Designing a minibinder against an HNH endonuclease

The target is an HNH endonuclease from Actinomycetota.

Target sequence: MRRYVERVTKQRLHQPVFRSSVLRAYGRRCAVCAIAHGSLLDAAHIVPDSHELGEASVRNGLSLCKLHHAAFDSGIMGVRPDLTVQIRRDILEEVDGPMLRHGLQARHAQSLMVVPSRRAERPDTSLLSVAYERFTSRQAMA

Starting binder sequence: NLPEEMMKEFFKQDNLTEEEIINFLEDLIMYLIEKELADEEEIEEYIERFLELFDEYEEREERKRREEEEQ

No experimental measurements are used here: all structures and binding effects are computational predictions.

1. Would Ile21Leu and Ile33Leu, both in the binder's second helix, strengthen its grip on the target? Yes, predicted binding strengthens, and this variant becomes the current lead. The starting design has no reliable placement, whereas Leu21 now lies against the target's Met1 and Val5, and Leu33 against its Pro16 and Val17. Leucine favors helices more than isoleucine and may fit these nonpolar patches better, though neither replacement is tested alone.

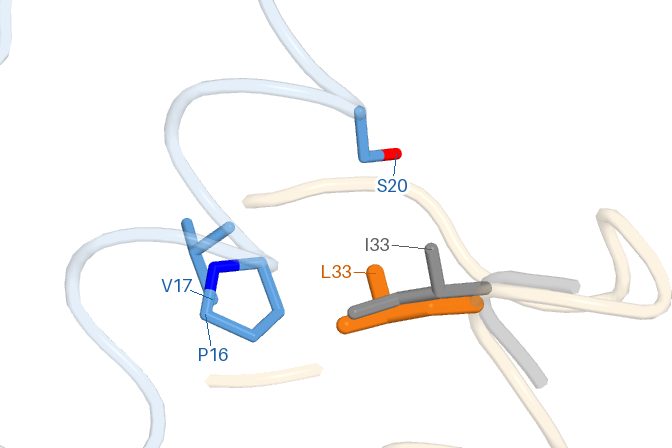
Ile33Leu is shown with target Pro16, Val17 and Ser20, with the old side chain gray, the new one orange and target residues blue. The close-ups each come from a single predicted structure, whose polar contacts are dashed; only those that persist from model to model count as bonds in the text.

2. Up, down or flat: how do Ile29Asp and Met30Ile, also in the second helix, affect binding? Sharply down in the prediction, so both are dropped. In the current lead, both positions touch the target's Leu13, and Met30 also reaches its Pro16; the variant cannot be placed reliably. A charge beside leucine may be costly, as may swapping flexible methionine for a stiffer, branched side chain.

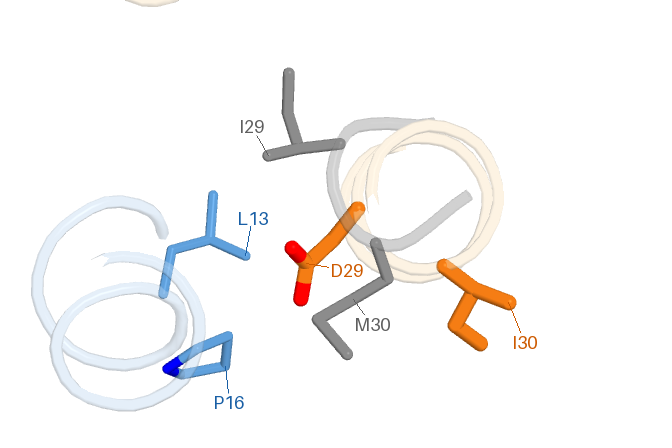
Ile29Asp and Met30Ile are overlaid on the earlier pose, with target Leu13 and Pro16.

3. Is the version with Glu19Gln, Glu36Met and Glu48Leu a better binder than the current lead? No, it is predicted to be far poorer and is set aside. The binder's Glu19 has no lasting contact, its loop residue Glu36 forms a salt bridge with target Arg28, and its Glu48 sits near the like-charged target Glu6. The variant has no dependable pose. Losing the bridge may outweigh any relief from repulsion.

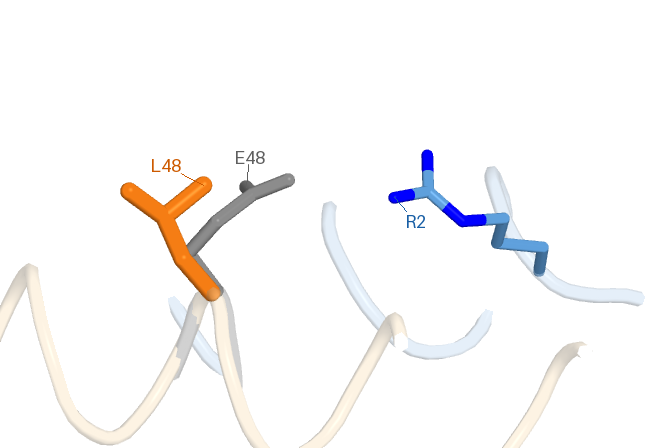
Glu48Leu is overlaid on the earlier pose, with target Arg2.

4. Would Glu19Arg with Phe54Asn tighten the grip? No, the modelled grip weakens greatly, and the current lead stays. The binder's Glu19 makes no persistent contact, but Phe54, in its third helix, rests against the target's Met1 and Arg2. The variant's placement is uncertain. Trading a broad aromatic ring for a small polar amide is the likelier cause, although the charge reversal could contribute.

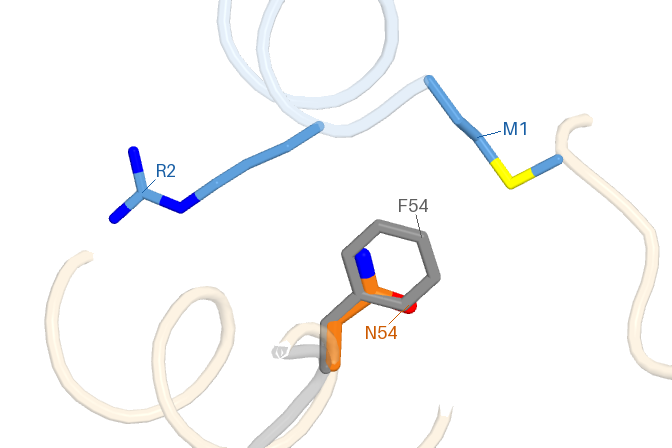
Phe54Asn is overlaid on the earlier pose, with target Met1 and Arg2.

5. Does Glu26Thr, in the second helix, send binding up, down or nowhere? Up, by prediction, and it is carried forward. Glu26 forms a salt bridge with the target's Arg12. In a shifted pose, Thr26 instead nestles among the target's Arg2, Val5 and Glu6 and hydrogen-bonds to its Thr9. A compact side chain with both a methyl and a hydroxyl seems to suit this mixed surface, even though binder Leu21 leaves target Met1 and binder Met30 leaves target Leu13.

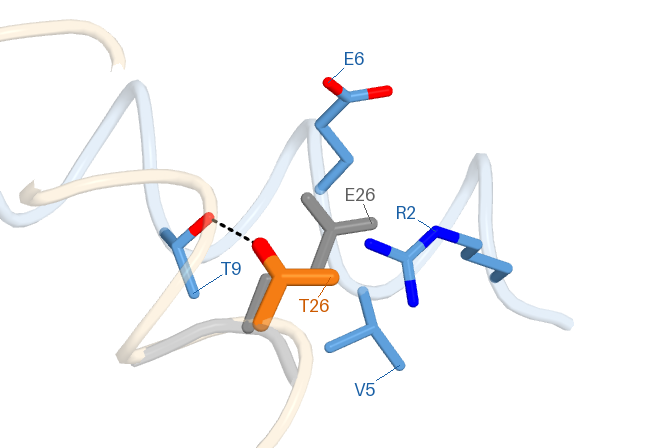
Glu26Thr is shown with target Arg2, Val5, Glu6 and Thr9, with the old binder overlaid on the new pose.

6. Do Asp27Tyr and Arg66His make a better binder? No, the two designs are predicted to be on par, so the current lead stands. The binder's Asp27 pairs with target Arg2, and its Arg66 grazes target Gly27, Arg28 and Ala36; neither new side chain holds a contact. The pose moves, bringing binder Leu33 against target Ser20 and binder Glu40 into a salt bridge with target Arg24, which may offset the losses.

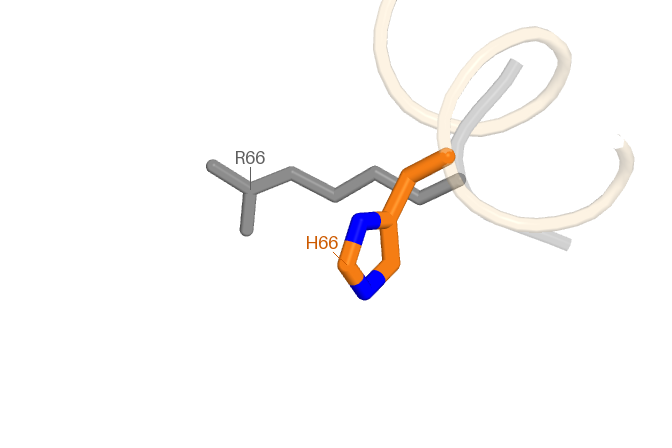
Arg66His is shown with the old binder overlaid on the new pose and no target residue near enough to draw.

7. Would Glu18Gln, Thr26Lys and Leu33Ile strengthen the hold? No, the computed hold is much weaker, and none is kept. In the current lead, Glu18 touches target Val17, Leu33 brushes target Val5, and Thr26 bonds to target Thr9. The variant finds no trustworthy pose. A long, positive lysine may fit poorly beside the target's Arg2, but the three effects cannot be separated.

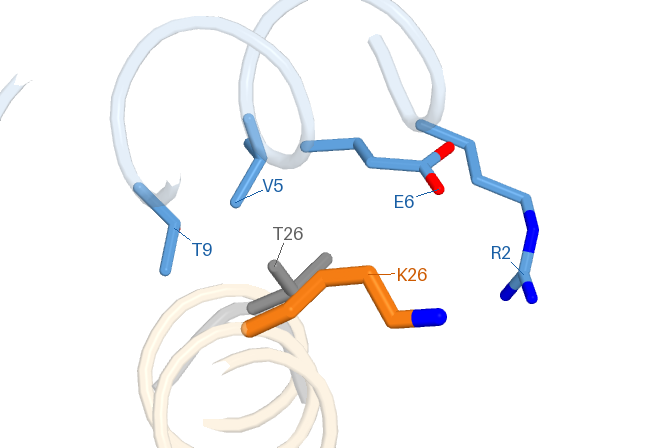
Thr26Lys is shown with target Arg2, Val5, Glu6 and Thr9.

8. Which way does binding go with Glu18Ala, Glu20Gln and Glu40Pro? Up, in the model, and all three join the current lead. Ala18 only skims the target's Val17, which Glu18 lies against, and binder positions 20 and 40 have no regular contact before or after. The pose shifts, and the binder's Leu25 and Leu51 both meet target Leu13. The benefit may be indirect, through better burial of that leucine.

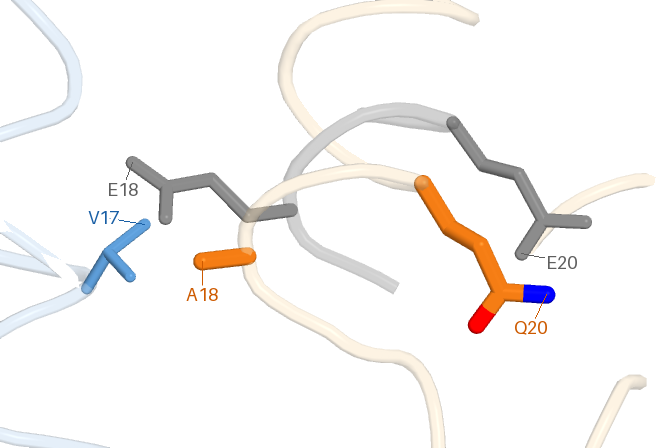
Glu18Ala and Glu20Gln are shown with target Val17.

9. Is the Thr26Tyr and Met30Tyr version the better binder? No, they come out level in the prediction, and the current lead is retained. Tyr30 keeps methionine's contacts with target Met1, Arg2 and Val5. Tyr26 still touches target Val5 and Glu6 but gives up Arg2 and the hydrogen bond to Thr9. As the pose adjusts, the salt bridge from binder Asp27 also goes. The larger rings may compensate with added surface.

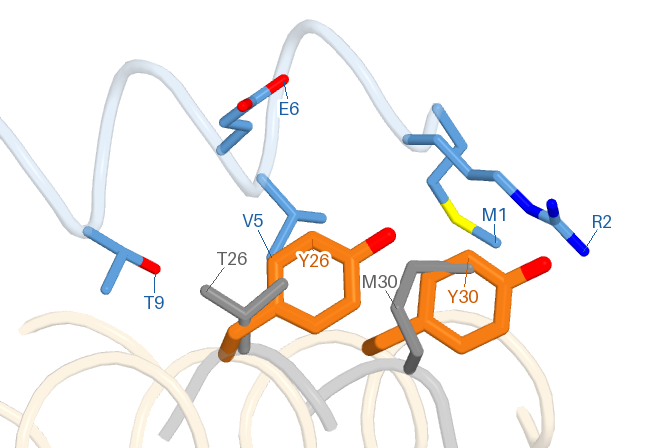
Thr26Tyr and Met30Tyr are shown with target Met1, Arg2, Val5, Glu6 and Thr9.

10. Would Ile43Ala, Glu58Asp and Arg66Ser, all in the third helix, improve the grip? No, predicted binding stays roughly where it is, and they are not adopted. Asp58 preserves glutamate's hydrogen bond to target Ser20, so either acid seems to serve. Ala43 loses faint contacts with target Tyr4 and Val5, and Ser66 loses a bond to the backbone of target Ala36. New contacts, including binder Phe54 with target Val17, may balance these losses.

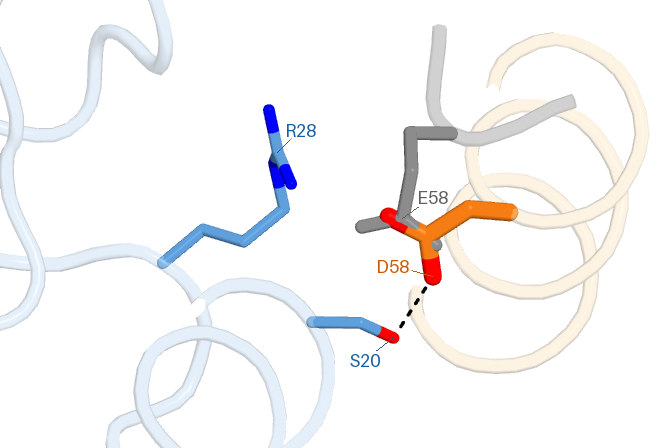
Glu58Asp is shown with target Ser20 and Arg28.

11. Up, down or flat for Ile29Thr with Arg65Tyr? Up, as computed, and both are carried forward. Thr29 touches target Val5 just as isoleucine does. Near the end of the binder's third helix, Tyr65 keeps arginine's contact with target Gly27, giving up a backbone hydrogen bond but removing a positive charge near target Arg28. The binder's Arg66 now bonds to the backbone of both those loop residues. Less repulsion and better loop anchoring could explain the gain, though neither replacement is isolated.

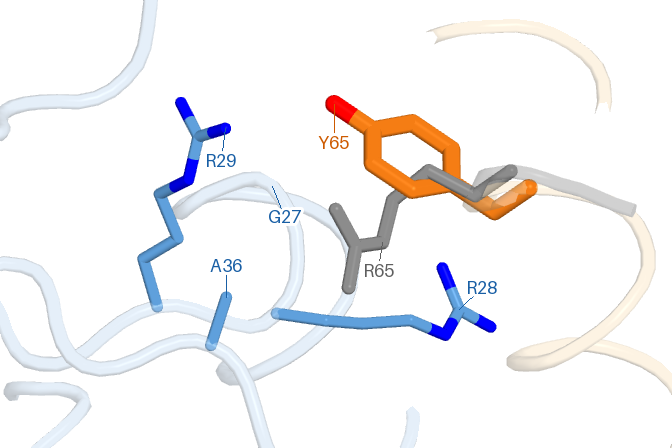
Arg65Tyr is shown with target Gly27, Arg28, Arg29 and Ala36.

12. Does the version with Ile22Ala and Leu51Gly outdo the current lead? No, it is expected to bind far more poorly and is discarded. Ile22, in the second helix, lies against target Lys10 and Leu13, while Ala22 reaches only Leu13. Leu51, in the third, lightly touches target Arg12, Leu13 and Pro16, and Gly51 loses all three. The pose shifts, perhaps because both replacements remove nonpolar bulk around the same target leucine.

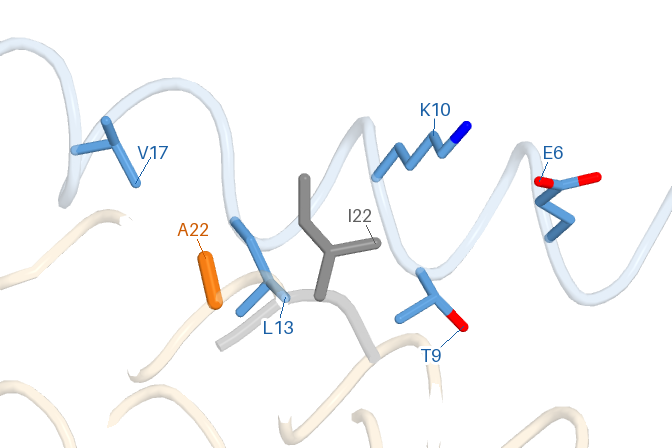
Ile22Ala is shown with target Glu6, Thr9, Lys10, Leu13 and Val17.

13. Would Ile22Ala alone strengthen the grip? No, the predicted grip is far weaker, so isoleucine stays. This time alanine keeps target Lys10 and loses Leu13, apparently too short to span both. Farther off, the binder's Tyr65 and Arg66 lose contacts with target Gly27 and Arg28. Shrinking this one side chain is enough to do the damage.

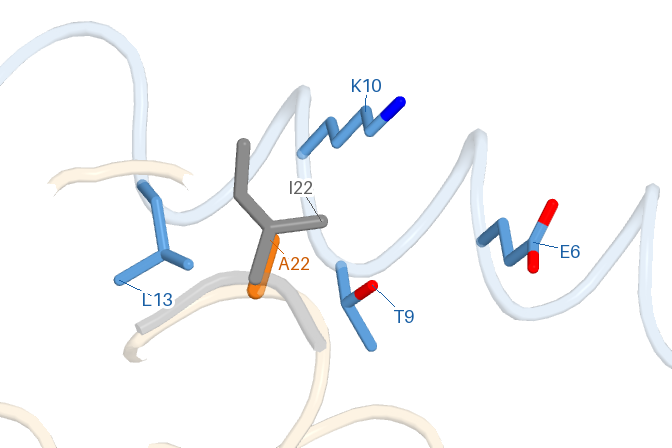
Ile22Ala is shown with target Glu6, Thr9, Lys10 and Leu13.

14. How does binding respond to Leu51Gly with Phe54Val: up, down or flat? Steeply down in the model, and neither is kept. Gly51 only grazes target Arg12 and Leu13. Phe54 covers target Pro16 and Ser20, whereas Val54 meets Leu13 and Pro16 in a shifted pose that pulls binder Leu25 off target Thr9 and Leu13. The smaller side chains probably leave the third helix poorly supported.

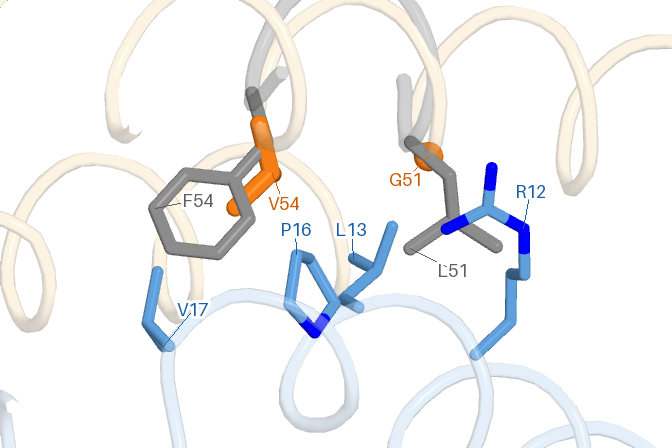
Phe54Val and Leu51Gly are shown with target Arg12, Leu13, Pro16 and Val17, with the old binder overlaid on the new pose.

15. Is the binder better with Ile22Ala, Asn23Asp and Leu51Gly together? No, it is predicted to be much poorer, leaving the current lead in place. Ala22 retains only target Leu13, Asp23 loses asparagine's slight contact with target Glu6, and Gly51 has no stable partner. The pose moves, breaking the bond from binder Thr26 to target Thr9. Since Ile22Ala is harmful alone, this says little about Asn23Asp.

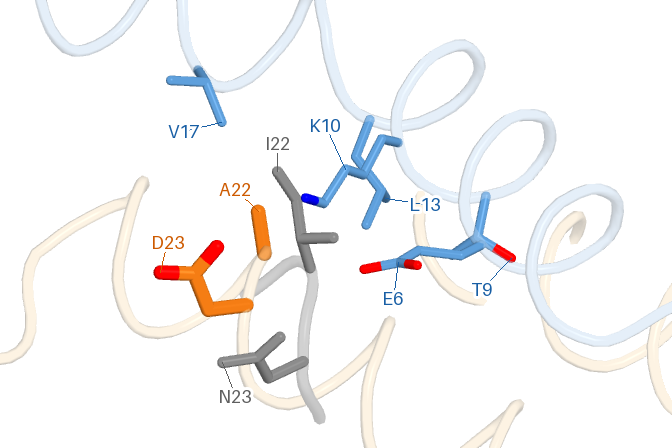
Ile22Ala and Asn23Asp are shown with target Glu6, Thr9, Lys10, Leu13 and Val17.

16. Would Leu51Gly by itself firm up the hold? No, the modelled hold weakens drastically, and leucine remains. Leu51 only brushes target Arg12, Leu13 and Pro16, yet the variant cannot be positioned with confidence. Such light contacts hardly explain the loss. Glycine may destabilize the third helix or leave a gap in the binder's own packing.

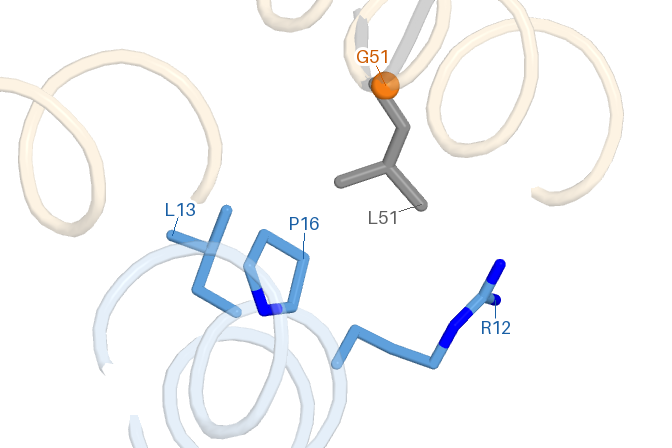
Leu51Gly is overlaid on the earlier pose, with target Arg12, Leu13 and Pro16.

17. Up, down or flat with Asn23Asp alone? Flat, by prediction, so the current lead is unchanged. Asn23, in the second helix, only just meets target Glu6, and Asp23 puts a like charge near it. The position is probably peripheral enough for the repulsion to matter little.

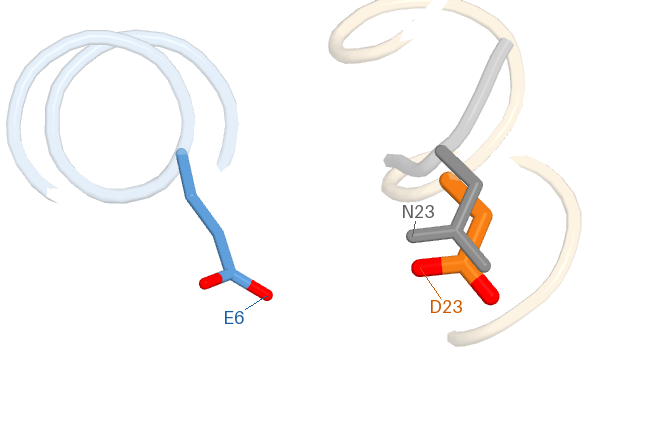
Asn23Asp is shown with target Glu6.

The best design overall comes from trial 11 and is predicted to bind far better than the start, with a confidently modelled interface. It carries Glu18Ala, Glu20Gln, Ile21Leu, Glu26Thr, Ile29Thr, Ile33Leu, Glu40Pro and Arg65Tyr.

Final binder sequence: NLPEEMMKEFFKQDNLTAEQLINFLTDLTMYLLEKELADPEEIEEYIERFLELFDEYEEREERKYREEEEQ

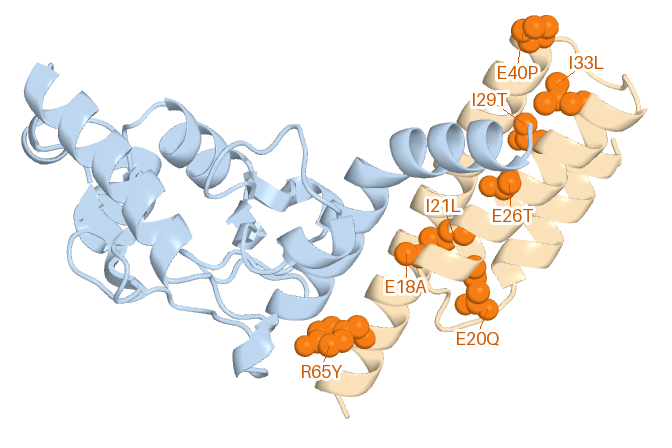
The final complex has the target in pale blue, the binder in pale orange and side chains that differ from the start as orange spheres.

For this target, the predictions favor two binder helices with substantial nonpolar side chains: Ile22, Leu25 and Phe50 around target Leu13, Phe54 over target Pro16 and Ser20, and Thr29 and Met30 covering target Val5. Binder position 26 does better with threonine, which bonds to target Thr9, than with glutamate, although tyrosines at 26 and 30 are tolerated together.

Around this core, the binder's Asp27, Glu44 and Glu69 pair with the target's Arg2, Arg12 and Arg29 respectively, and an acid at binder position 58 bonds to target Ser20. Binder Glu62, Tyr65 and Arg66 engage the target's loops, though Arg66 appears replaceable in earlier leads, and several of these contacts are never tested.

The clearest things to avoid, by prediction, are alanine at binder position 22 and glycine at 51, each very costly alone. Aspartate at 29, lysine at 26 and smaller residues at 54 are also suspect, but appear only alongside other replacements.